Scientist: The target is a PQQ-binding-like beta-propeller repeat protein from Streptomycetaceae, possibly a single domain of it: MASIRGTGPWRASVVDHRQAEGPPPYERARPAGAPLARRGDLAVHGSPGSVALRDADGRTRWTHSFAGRPNAAHLSGDRVLVTTDSLEYTPWGLLGPALLLDLADGRLVAELRGERAAARGGGRFVLGLEGYGEFVTRAYDREGAETDHWPSYGHYVVGTGLRVVEADRRLPTRGRVVRLLSGGTVVPGPALSDPQPPKPVVLPDGTILLLDGPAVLAVGRDLDTYVLADLGPAAGPRTAPTVRALRRDGDGLVAVVAEQHAAEPTRYTVDTWTLTLRGGA

The starting design is a 69-residue minibinder: MREMTEEERRNEFLIRRFLRRAQEDYPFSSYPLNENLIERLRRDPERRREVLEELMRDFRNDRPFFLRI

Predicted structure:
Amino acid sequence: MASIRGTGPWRASVVDHRQAEGPPPYERARPAGAPLARRGDLAVHGSPGSVALRDADGRTRWTHSFAGRPNAAHLSGDRVLVTTDSLEYTPWGLLGPALLLDLADGRLVAELRGERAAARGGGRFVLGLEGYGEFVTRAYDREGAETDHWPSYGHYVVGTGLRVVEADRRLPTRGRVVRLLSGGTVVPGPALSDPQPPKPVVLPDGTILLLDGPAVLAVGRDLDTYVLADLGPAAGPRTAPTVRALRRDGDGLVAVVAEQHAAEPTRYTVDTWTLTLRGGA
Amino acid sequence: MREMTEEERRNEFLIRRFLRRAQEDYPFSSYPLNENLIERLRRDPERRREVLEELMRDFRNDRPFFLRI
């Protein structure tokens, strides 16, 4: 069993820790009005029932209409992949189709299925699905044909290879970071104790940062894992509903633990740590 | 714990999906997915239906989910 080890090329230090009571910061993960995806001068915008490609001048190049609501988009090569919500109940709950569109004119190339996606280059994508006995990621080429699949699901980190920050909540097991290799092979990293953030921070060299209880862990391209910083006992286990997050803030990091007040669900005790981040090489 | 029926399995899957999605969309406002909640709902089918209905309503209206006791 691989274990968390040593040190690595990145260094971080906690430089501030504050605790406050009050309303949580109300924050959408994607700000209202922000594009679903951007590449150079092009931006993909969503609205109920449609997705559009716009250029730098704000001119619409095309619009693609569909039943439902777009929730994310991904650009690769000459393709756009749009994951969608259904606003009507279906056998798949409220999961809508994933629309593989031509970047130039918005025509539908293929209709796929998955709730979380990532772009891989060359008009290729992965799509993941959890539920009804599934815990799967599938790879697709630019025509929408499946080229690979793995028994793995989570947040994708695409770079030199494909890594997944997993959280398997169906068994009393801990989450992990894995590598997905061609031919359906899954290479597991070390077991994590209490991994919390659903979306990892990714550094320029491909290092993944995530919270594991009070620890900020760094996970390299080959899954070499080390403790980058320890937030201390104030970041430890909580009994009330708690949100944990880690994000970049300028050249540093911010970690947040927000514990909901039991009697007042809009009131939180919010711990915030500010960290410096240095290194890489 | 006895085996869940197919309907119970489907409802639990939907609750997990909606909680995960709501927390990803509203990381500071939505009640997080956790196994203690799931286990509690297994023991209280009426509350499970109420939670699923609330999650679906909030999802359709693009709102965060709050656990209501």

Where does it sit?

Colleague: Its first helix lies across target Y89, L94 and Y132, with salt bridges to D85, E115, R116 and E130. The following loop and second helix reach target residues 25–29 and 241–245, and the third helix meets target R69. All structures and outcomes here are model predictions, untested by experiment.

Scientist: What happens with F28→I and D62→E, both in binder loops?

Colleague: That candidate is a better predicted binder. F28 rested against target P25, E27, V243, A245 and V256, while the smaller isoleucine keeps only V256. The longer acid at 62 moves its salt bridge from target R28 to R69. Either mutation could be responsible, and both enter the baseline.

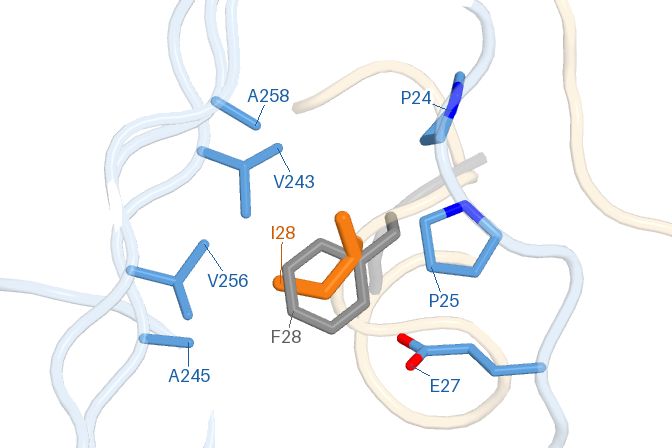
F28→I near target P25, E27, V243 and V256, with the old side chain gray, the new one orange and target residues blue. In every panel, a dashed line is a polar contact in that particular model; only those that persist from model to model count as bonds in the text.

Scientist: And A22→Q in the first helix, with P27→G just beyond it?

Colleague: Again a better predicted binder, so both carry forward. Neither residue at 22 holds a lasting contact, and glycine only grazes target E27, where proline rested. The pose shifts, with binder Q23, E24 and Y26 gaining hydrogen bonds to target Q196, H155 and E27, respectively. Glycine's flexibility may allow this, but its effect isn't isolated.

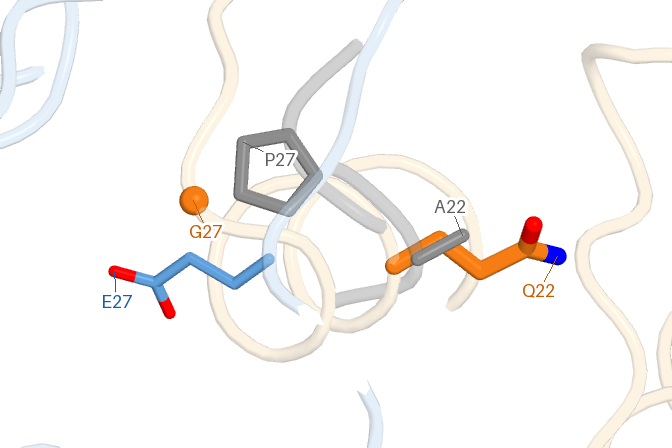
P27→G and A22→Q, with target E27.

Scientist: What about R17→P in the first helix and L67→N near the C-terminus?

Colleague: The result is a far poorer predicted binder. R17 formed a salt bridge with target E115 and a hydrogen bond to the E130 backbone. Proline makes neither and tends to disrupt helices. Residue 67 also trades target P24 and Y26 for T266. I suspect the proline most, though the pair can't be separated.

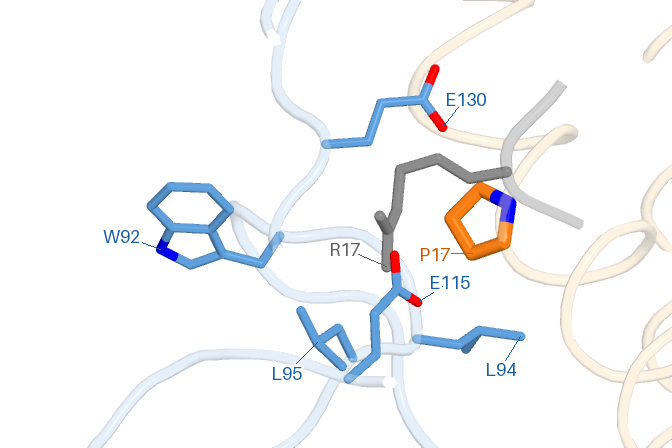
R17→P among target W92, L94, L95, E115 and E130.

Scientist: Take F59→M in the third helix, together with E62→W.

Colleague: This makes a poorer predicted binder than the baseline. F59 lay against target D85 and L94, with its backbone hydrogen-bonded to R69, which methionine merely brushes. Tryptophan can't replace the E62 salt bridge to target R69 and finds no stable partner. Both losses plausibly loosen this end.

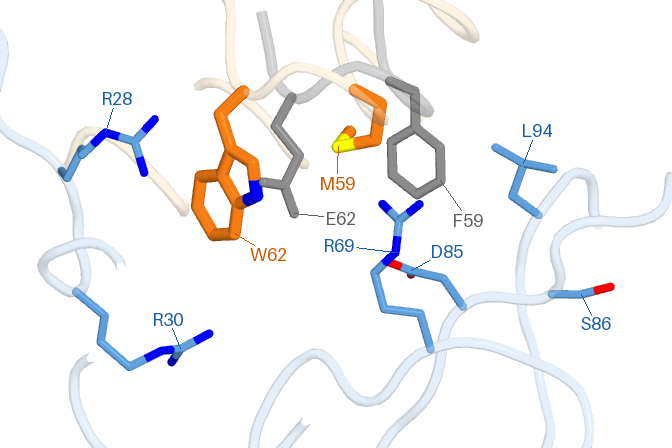
F59→M and E62→W near target R69, D85 and L94.

Scientist: How do R21→Q and E24→P fare in the first helix?

Colleague: They give a far poorer predicted binder, which can't be placed reliably on the target. R21 had paired with target D85 and touched N71, while E24 paired with R116 and hydrogen-bonded to H155. Removing both charges and adding a helical proline could explain it, but there are no trustworthy new contacts to read.

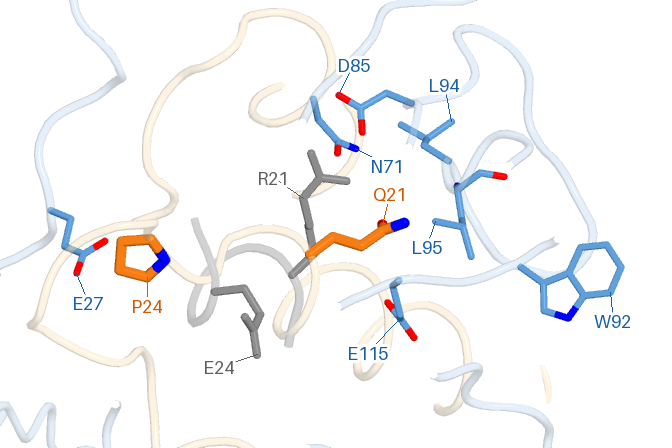
R21→Q and E24→P, with target residues including E27, N71, D85 and E115.

Scientist: Suppose that helix gets F13→V and Y26→E.

Colleague: It is a far poorer predicted binder. Valine still touches target E130, G131 and Y132, though it offers less surface. Glutamate stays against the target's own Y26 and hydrogen-bonds to E27 and R247, but the binder's bonds to target Q196 and H155 go. Losing either aromatic ring might be the cause.

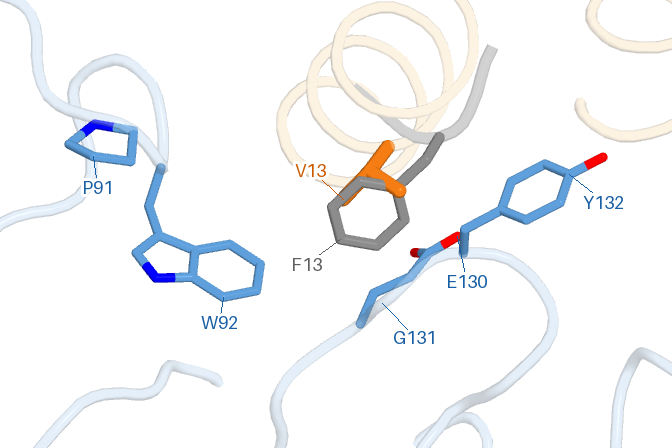
F13→V beside target E130, G131 and Y132.

Scientist: And R60→Y in the third helix, with L67→R?

Colleague: Together they yield a poorer predicted binder. Tyrosine preserves the hydrogen bonds to target R69 and L87 and adds packing against L87. Arginine at 67 keeps target Y26 but loses P24, and binder P32 leaves target P241. These small changes don't clearly implicate either mutation.

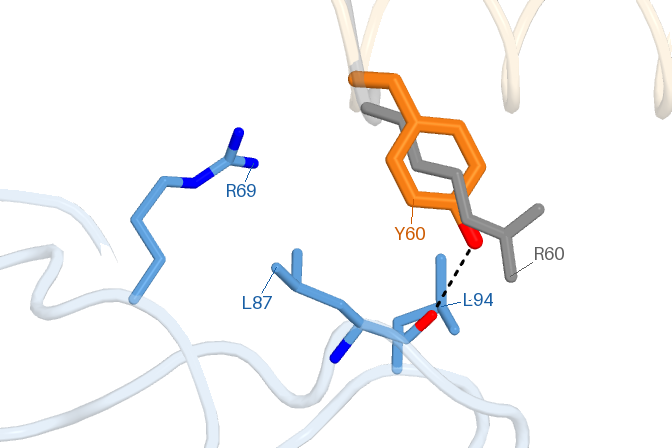
R60→Y near target R69, L87 and L94.

Scientist: What does the binder's Y26→L do alone?

Colleague: That one mutation makes a far poorer predicted binder. Leucine retains the contact with target Y26 and the backbone bond to E27, yet contacts with target Q196, H155 and P241 disappear elsewhere. I infer that tyrosine helps seat the binder in a way leucine can't.

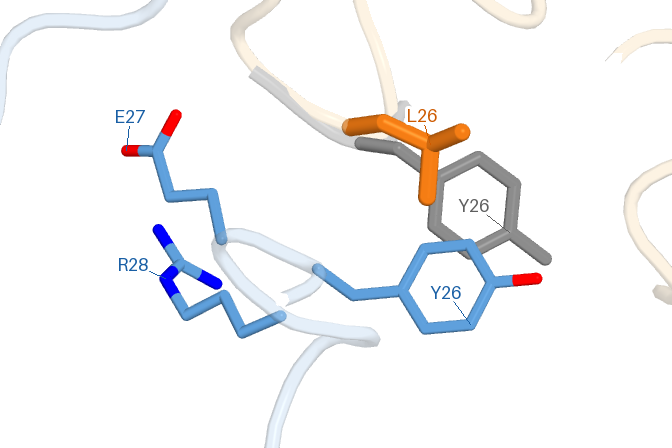
Binder Y26→L beside target Y26, E27 and R28.

Scientist: Then S29→A, in the loop before the second helix?

Colleague: The candidate is a poorer predicted binder. Serine hydrogen-bonded to the backbone of target Q196, touched P198 and made a backbone bond with R244. Alanine just skims target T242 and V243, and binder L33 loses Q260 and Y268. The hydroxyl probably pins this loop in place.

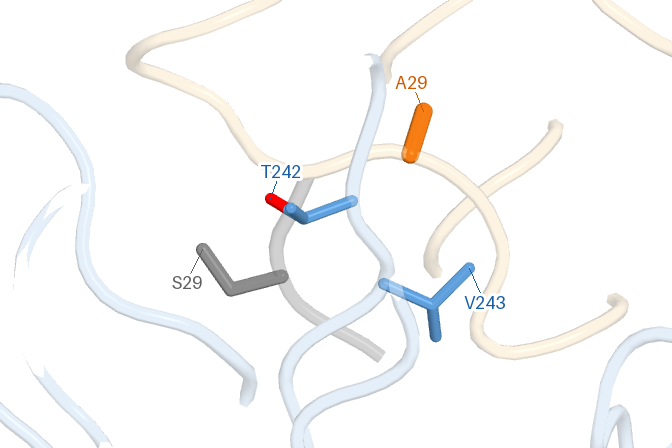
S29→A near target T242 and V243, with the old binder overlaid on the new pose.

Scientist: How about N36→L in the second helix?

Colleague: As a predicted binder it is about equal, so the baseline stands. Leucine settles against target P241, which asparagine hardly reached. Binder L33 and L67 lose contacts with target Q260 and Y26, perhaps offsetting that gain.

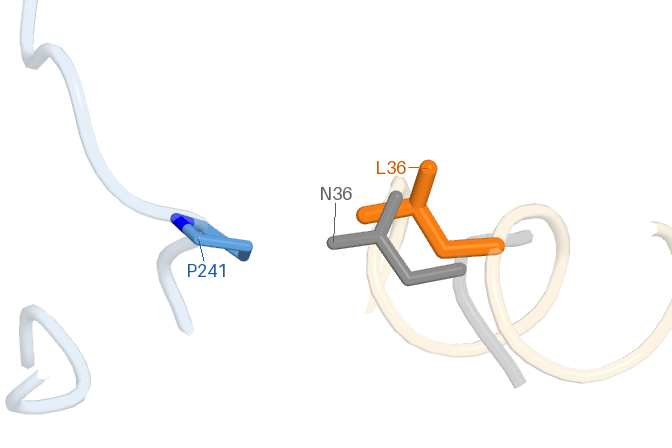
N36→L beside target P241.

Scientist: And L14→V in the first helix?

Colleague: It is neither a better nor a poorer predicted binder, and L14 stays. Valine keeps the contact with target Y89 and adds G93, suggesting that either aliphatic side chain serves here.

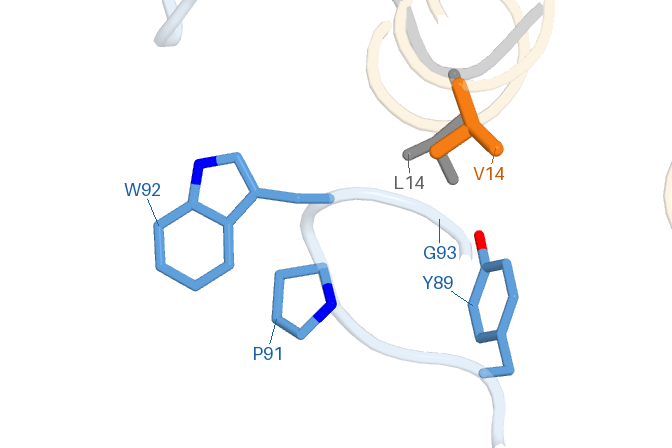
L14→V near target Y89, P91, W92 and G93.

Scientist: What comes of M56→E in the third helix?

Colleague: A better predicted binder, which becomes the baseline. Methionine simply leaned on target Y89. Glutamate keeps that packing and adds a hydrogen bond, the likely benefit, since a carboxylate suits a tyrosine hydroxyl. Binder R10 also gains a bond to the target's P91 backbone.

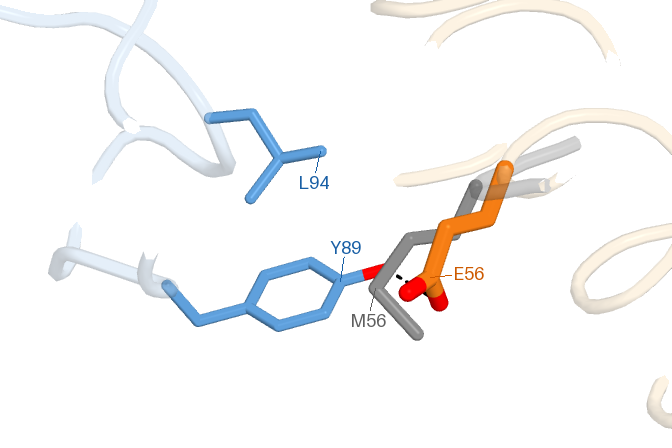
M56→E beside target Y89 and L94.

Scientist: What about R20→H in the first helix, with R60→E?

Colleague: The pair leaves a comparable predicted binder and isn't kept. Histidine replaces the salt bridge to target E130 with a hydrogen bond, trades F135 for H155 and avoids the like charge of R169. Glutamate at 60 retains the backbone bond to target R69 but loses the bond to L87. Gains and losses may cancel.

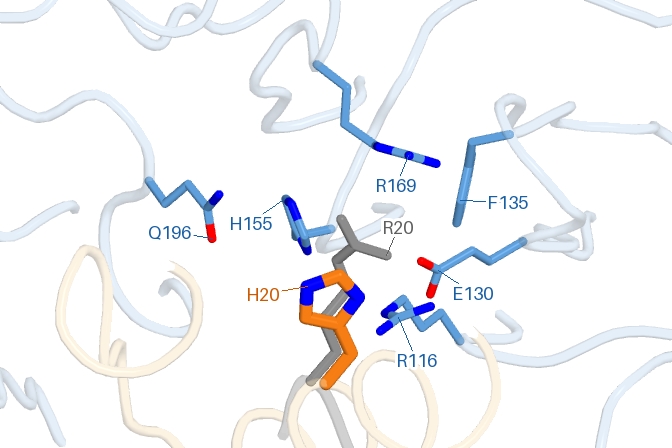
R20→H among target E130, F135, H155 and R169.

Scientist: And the binder's Y26→F with F59→L?

Colleague: That is a far poorer predicted binder. Phenylalanine keeps target Y26 and R28 but loses E27. Leucine at 59 has no persistent contact, giving up target R69, D85 and L94. The missing hydroxyl at 26, the missing ring at 59 or both could account for it.

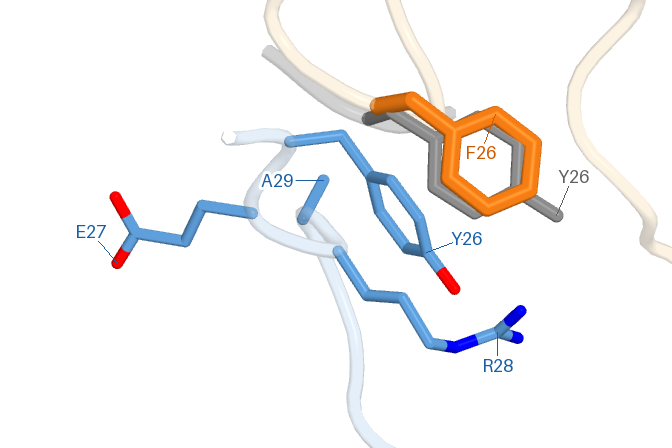
Binder Y26→F near target Y26, E27, R28 and A29.

Scientist: Which design comes out best overall?

Colleague: The one carrying A22→Q, P27→G, F28→I, M56→E and D62→E. It is a far better predicted binder than the start, with a confidently modelled interface: MREMTEEERRNEFLIRRFLRRQQEDYGISSYPLNENLIERLRRDPERRREVLEELERDFRNERPFFLRI

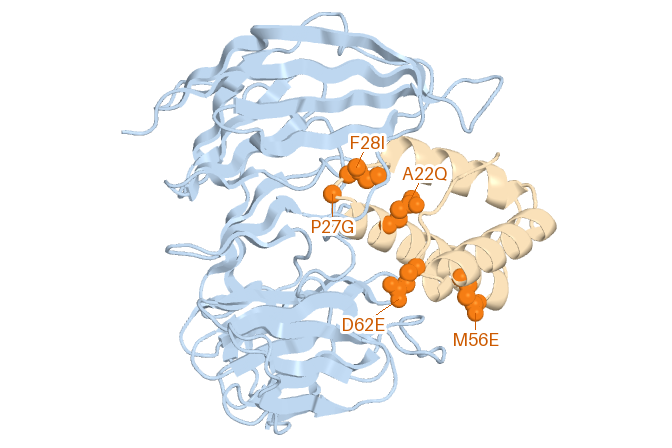
The final complex, with the target pale blue, the binder pale orange and side chains that differ from the start as orange spheres.

Scientist: So what does this target want from a binder?

Colleague: The predictions favor a first helix with complementary charges: R17 for target E115 and E130, R21 for D85, and E24 for R116. Binder F13 covers target residues 130–132, and leucine or valine at 14 meets Y89. Single mutations give the clearest support for tyrosine at binder position 26, serine at 29 and glutamate at 56. Paired mutations suggest glycine at 27, isoleucine at 28, phenylalanine at 59 against target L94, and glutamate at 62 facing target R69. Binder positions 20 and 36 look more tolerant.

The predictions argue against prolines within the first helix, replacing binder Y26 or F59, and removing the S29 hydroxyl. An added local contact isn't enough by itself, because the rest of the interface can shift in response.